Researcher: The target is 5-formyltetrahydrofolate cyclo-ligase from Candidatus Pelagibacterales: MLKNQIRKKILKNREIKYSASSEININKILKIIKKLNIRKIIIGCYYPVNFETNTKKIMNLLEKKKLTICLPIIKDNFEMEFHEYKTTDPLYVNKYGIPEPQIKKKIKPNVLLIPLVAFDKKLNRLGYGGGFYDRFIEKMSKNSLIKIGLAFSHQRVENVPVEKFDKKLDFILTEKQIFRA

The starting design is a 63-residue minibinder: SFLYFLLRFFGGDLSDEDREEMKRLLKEAEKLYKEYKKNPKANGQELIEVFEKLRRKFGIFFR

In silico complex, binder last:
């Protein structure tokens, strides 16, 4: 299947090329959010696994800037729900092997950092196949939500195959540049 | 079962050998998660490692 062939190729290449020092500069994120006319910015992050773009340093720096961050939990119905997170809080591994925050303060992000496998210049993304972020974005469709994909530059492809319920991003940030359609 | 559902959802393009390995790893993950819930400190590393392997070999990220 075309999507699975792209996933396999890009994920293998990402693992081979992975460097712990390869980071997305937080200033790219701050540049985007400076243009927002939002009184209270709430940034939905992810905890990185298996060579994903490293958000741990990003979360520490956002917290140092006094910005509110949150991390998702996965509910029994495969929906994501975000809870406020402090970088000194303990995390608990869920039944899918993903670290989750404590259930203490449910919160809705208005800026969302989104992991992905591949992207194109049109801001289409190829996810991991579970549809978790697409369903969350749809659930938030009546809310103001800025969608920012984080990826390495080598995760770019010419054309991402697009299906009916796939959601486009507003920005994609790599170590090299900011993409906006 | 939950394990069987995941195997059907993610296992369709795998060889018989790879599907059996995926099934074995998912069963191990389920067992480790049950032990993790009882004592998170004692079993967390093994649980993390099983899922790292599942993600590396089969692309199962749950995202």

Where do they meet?

Modeller: The binder's third helix lies against target V49, N50 and the stretch from V93 to G97. Its tail, F61 to R63, reaches target L11, E52, Y128 and F132. All structures and binding changes here are computed, with no measurement to confirm them.

Researcher: The reference is the best design so far, initially the starting one. With L47F/E52S in the binder, is the predicted complex more or less stable?

Modeller: Less stable. Both positions are on the third helix. F47 keeps leucine's contact with target V93 and adds K95 and G97. S52 retains the backbone hydrogen bond to target N50 but trades packing for another hydrogen bond, while binder F61 loses target L11. The lost packing may outweigh the additions.

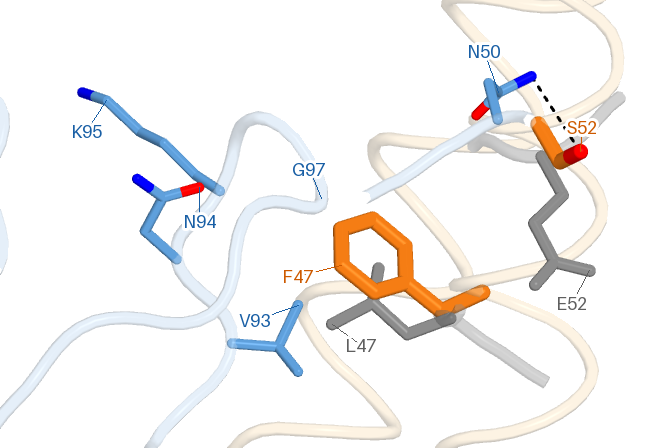
L47F/E52S near target N50, V93, K95 and G97, with old side chains gray, new ones orange and target residues blue. These views use one predicted model apiece and draw its polar contacts as dashes; a bond that most other predictions lack is treated as absent in the text.

Researcher: Does L47F/F51M gain or lose predicted affinity?

Modeller: Neither, so the reference stays. F47 again reaches target K95 and G97. One helical turn along, M51 keeps target Y96 and G97 but gives up K95, so the two mutations may offset each other.

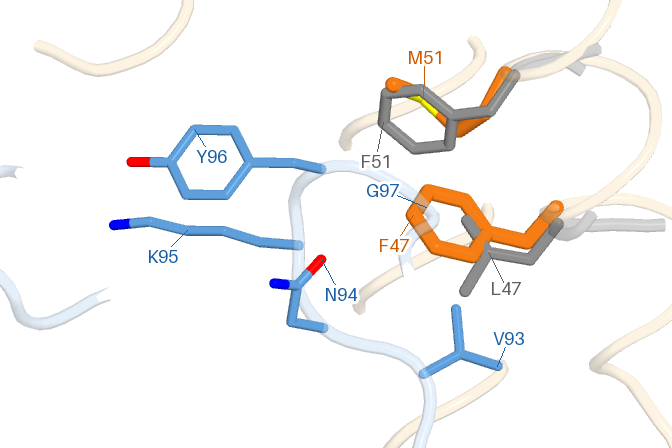
L47F/F51M beside target V93, K95, Y96 and G97.

Researcher: Does L47F/F61P weaken or strengthen modelled binding?

Modeller: It weakens it greatly, leaving no reliable placement for the binder. F61 normally fits among target L11, V49, N50, E52 and Y128. Since L47F is tolerated alongside F51M, suspicion falls on proline, which removes that aromatic ring and constrains the tail.

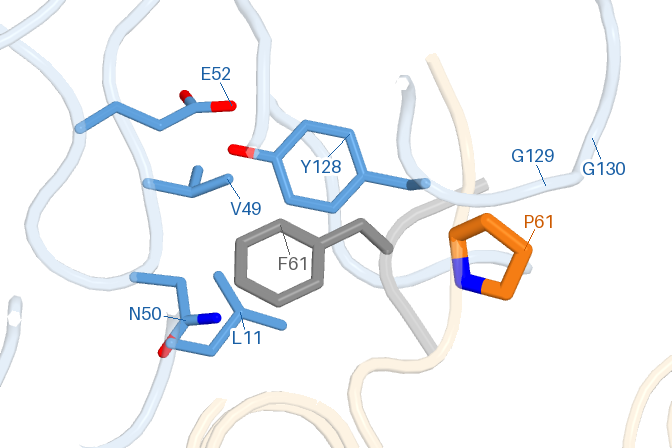
F61P with target L11, V49, N50, E52 and Y128.

Researcher: True or false: L47N/I48M changes predicted binding very little.

Modeller: False; it deteriorates sharply, and the binder's position becomes uncertain. L47 and I48 both cover target V93. A polar asparagine and a flexible methionine probably suit that hydrophobic spot less well.

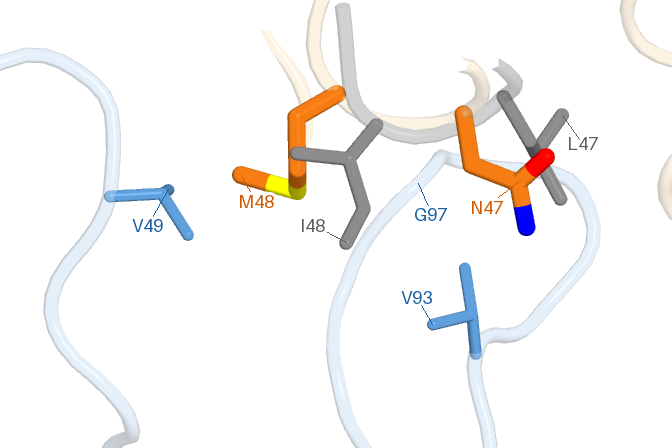
L47N/I48M near target V49, V93 and G97.

Researcher: Is I48A/R63F expected to be a stronger binder or a weaker one?

Modeller: A much weaker one, with no dependable pose. Alanine shortens a side chain resting on target V93. Phenylalanine cannot reproduce R63's salt bridge to target E52. Either could matter.

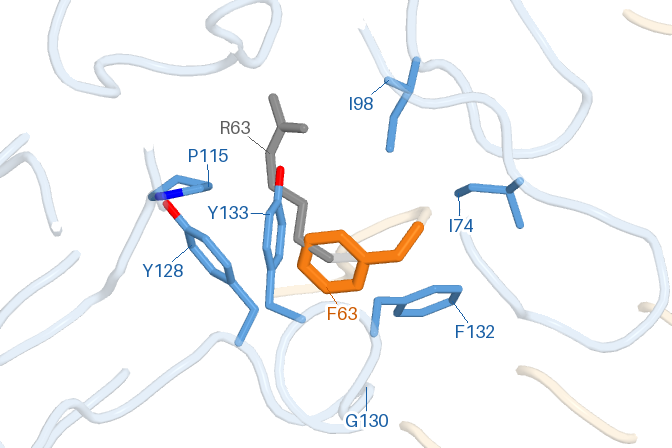
R63F, laid onto the earlier design's pose, among target I74, I98, Y128 and F132.

Researcher: Briefly: D13L/L47Y and predicted binding?

Modeller: Impairs it severely, with no trustworthy arrangement to inspect. Leucine cannot make the hydrogen bond from D13, on the first helix, to target N4. Tyrosine brings bulk and a hydroxyl to the spot beside target V93. Their effects cannot be separated.

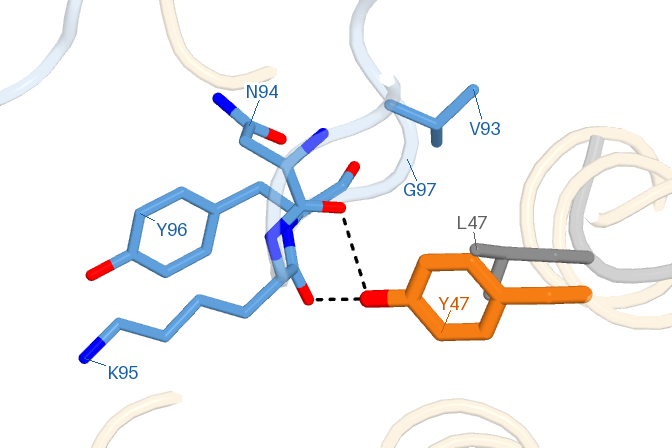
L47Y beside target V93 through G97.

Researcher: Would E52V/R55Y make the modelled complex more or less stable?

Modeller: Less stable. V52 still touches target N50, but the backbone hydrogen bond goes. Y55 turns toward target L11 and Y128, abandoning arginine's hydrogen bonds to N50 and the G97 backbone. Hydrophobic contact seems a poor exchange for these polar links.

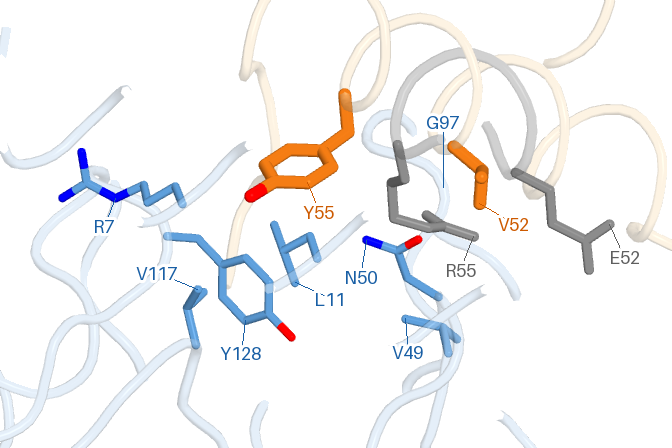
E52V/R55Y with target L11, N50, G97 and Y128.

Researcher: Does F61M/R63L gain or lose affinity in the prediction?

Modeller: It loses a great deal, and no convincing pose emerges. The tail gives up both the ring against target L11 and Y128 and the charge paired with target E52. Hydrophobicity alone is apparently insufficient here.

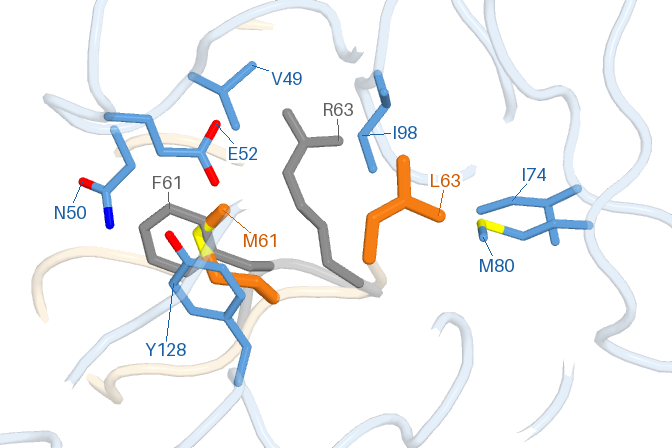
F61M/R63L among target V49, N50, E52, I98 and Y128.

Researcher: Does L7F/N43D weaken or strengthen predicted binding?

Modeller: It strengthens it, and this variant becomes the reference. Position 7, on the first helix, has no persistent target contact before or after. Loop residue 43 goes from none to just grazing target V93. The contacts do not explain the gain.

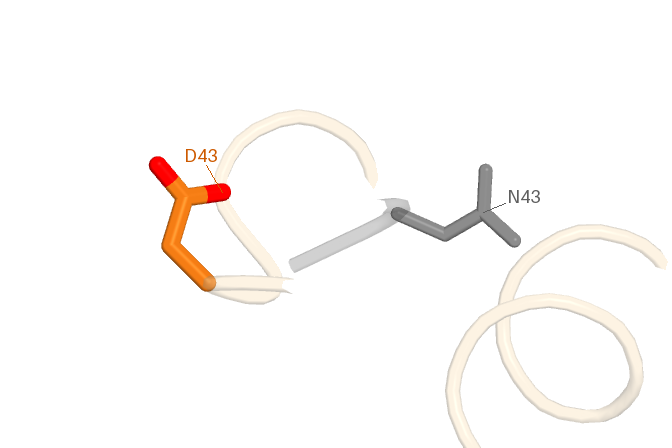
N43D, with the old binder laid onto the new pose and no target residue near enough to draw.

Researcher: True or false: R55L/R63W leaves computed binding nearly unchanged.

Modeller: False; it falls steeply, and the binder cannot be placed with confidence. Leucine cannot supply R55's hydrogen bond to target N50, nor tryptophan R63's salt bridge to target E52. Both losses plausibly contribute.

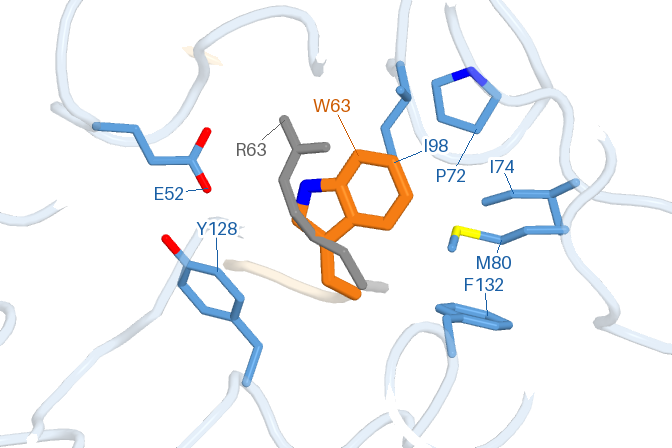
R63W among target E52, P72, I74, I98 and Y128.

Researcher: Is G59P/F62Y predicted to bind more strongly or more weakly?

Modeller: More strongly, so both mutations join L7F/N43D in the reference. In the tail, G59 only brushes target L11 and Y128, whereas P59 sits against R7 and L11. Residue 62 leaves target Y96 to nestle among V49, N50, E52 and Y128, largely replacing binder F61, and hydrogen-bonds to target R14. Binder I60 now meets target G129, and binder R55 bonds to the target's Y96 backbone. Proline may steady this arrangement while tyrosine offers both ring and hydroxyl, but neither can take sole credit.

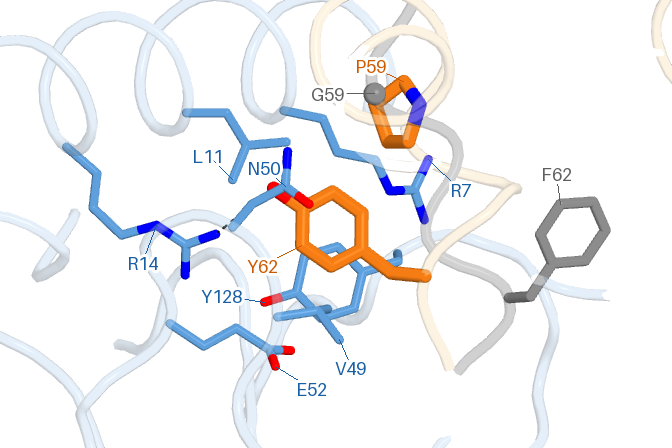
G59P/F62Y with target R7, L11, R14, V49, N50, E52 and Y128.

Researcher: Briefly: L47F/E52S on this reference, and predicted binding?

Modeller: Impairs it again. F47 adds target K95 and G97, and S52 swaps packing on target N50 for a hydrogen bond. Binder F2 and L3 lose target F78 and Y96 respectively, suggesting a cost at the first helix too.

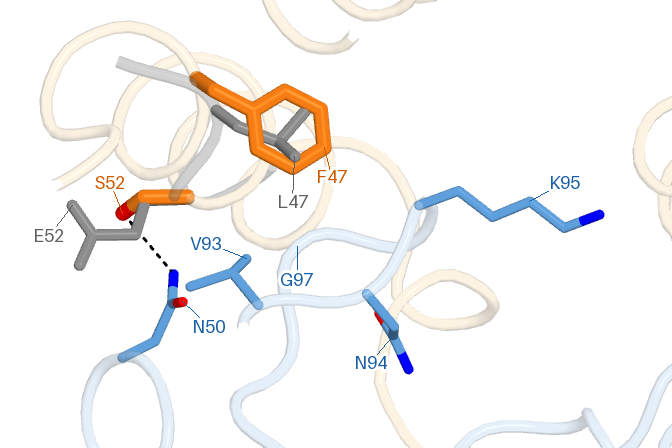
L47F/E52S beside target N50, V93, K95 and G97.

Researcher: With K38S/R55H, is the computed complex more or less stable?

Modeller: Far less stable. Position 38, on the second helix, makes no lasting target contact either way. H55 touches target N50 but loses V49 and the hydrogen bonds to N50 and Y96. Binder E52 also lets go of target N50. Histidine is probably too short to do arginine's job.

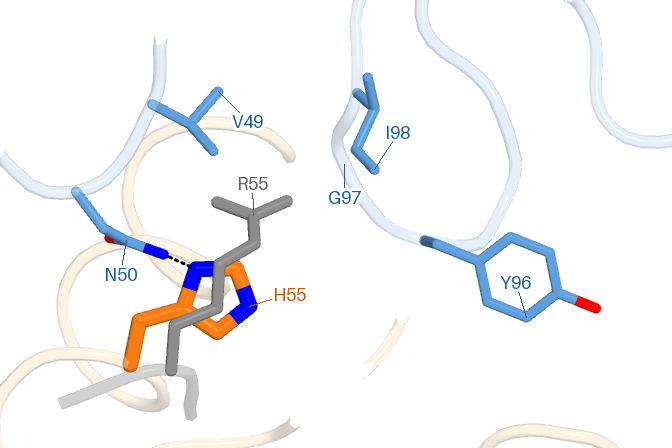
R55H near target V49, N50 and Y96.

Researcher: Does R56Y/P59W gain or lose modelled affinity?

Modeller: It loses heavily. At the third helix's end, Y56 replaces a salt bridge to target E15 with a hydrogen bond and packing. W59 keeps target L11 but exchanges R7 for K8. Binder I60 loses target G129, and binder Y62 its bond to target R14, so the bulky rings may displace the tail.

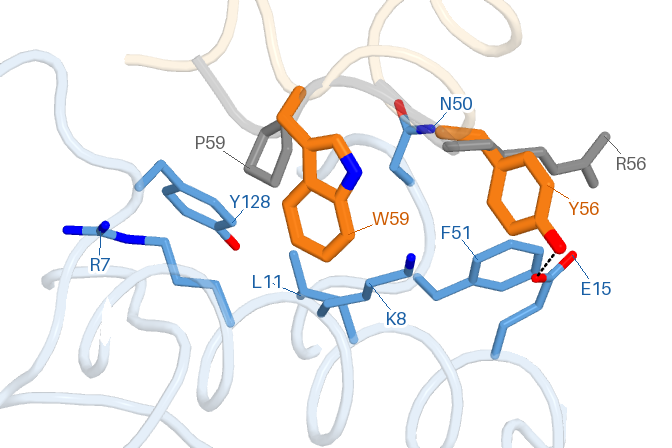
R56Y/P59W with target R7, K8, L11 and E15.

Researcher: Does L3F/R63S weaken or strengthen expected binding?

Modeller: It weakens it greatly. F3 merely skims target K95, where leucine rests on Y96. In this reference, R63 lies along target P72, I74 and I98 and hydrogen-bonds to the Y47 backbone. Serine only brushes target I98 and F132, probably leaving that pocket underfilled.

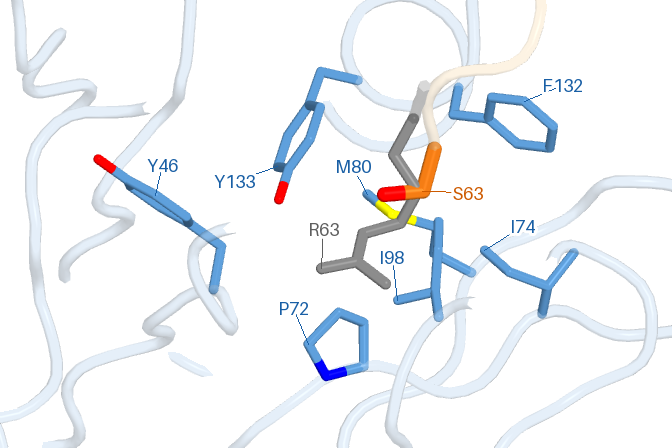
R63S among target P72, I74, I98 and F132.

Researcher: True or false: L47M/F51T has little predicted effect on binding.

Modeller: False; binding deteriorates. M47 shifts from target V93 to K95. T51 keeps target Y96 and G97 but loses K95, and binder F2 and L3 both leave target Y96. Small, polar threonine may cover this surface poorly.

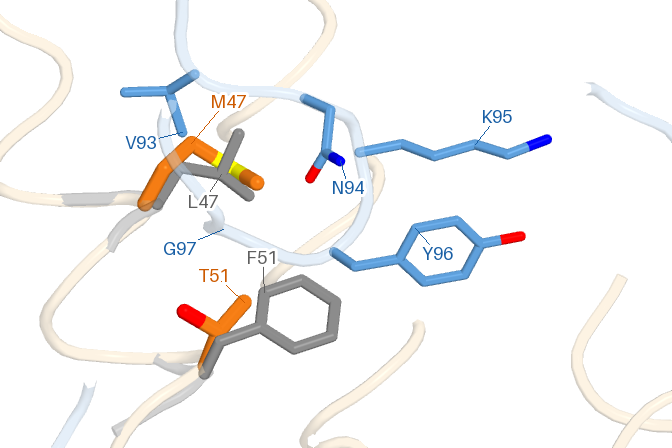
L47M/F51T beside target V93, K95, Y96 and G97.

Researcher: Which design is best overall?

Modeller: L7F/N43D/G59P/F62Y, predicted to bind far better than the starting design, with a confidently modelled interface: SFLYFLFRFFGGDLSDEDREEMKRLLKEAEKLYKEYKKNPKADGQELIEVFEKLRRKFPIFYR

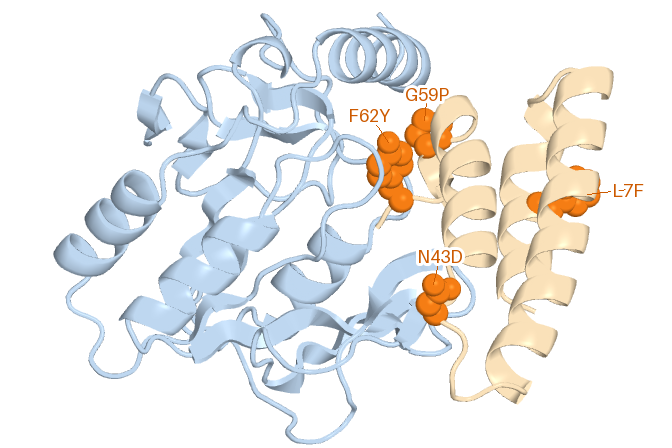
The final complex, with the target pale blue, the binder pale orange and the changed side chains as orange spheres.

Researcher: What does this target want from a binder?

Modeller: The predictions favor hydrophobic cover from V93 to G97 on the target: binder L47 and I48 on V93, F51 across K95 to G97, and F2 and L3 on Y96. Binder Y33 and Y36 flank that stretch. They also favor long polar side chains, with binder E52 and R55 at target N50, R56 paired with target E15, and R63 reaching the target's Y47 backbone. In the tail, they favor proline at 59 against target R7 and L11, together with tyrosine at 62 bonding to target R14.

They argue against replacing those arginines with short or hydrophobic residues, or putting small or polar side chains at 47, 48 and 51. A larger ring at 47 can add contacts without improving predicted binding. Because every mutation comes with a partner, these preferences for individual positions remain inferences.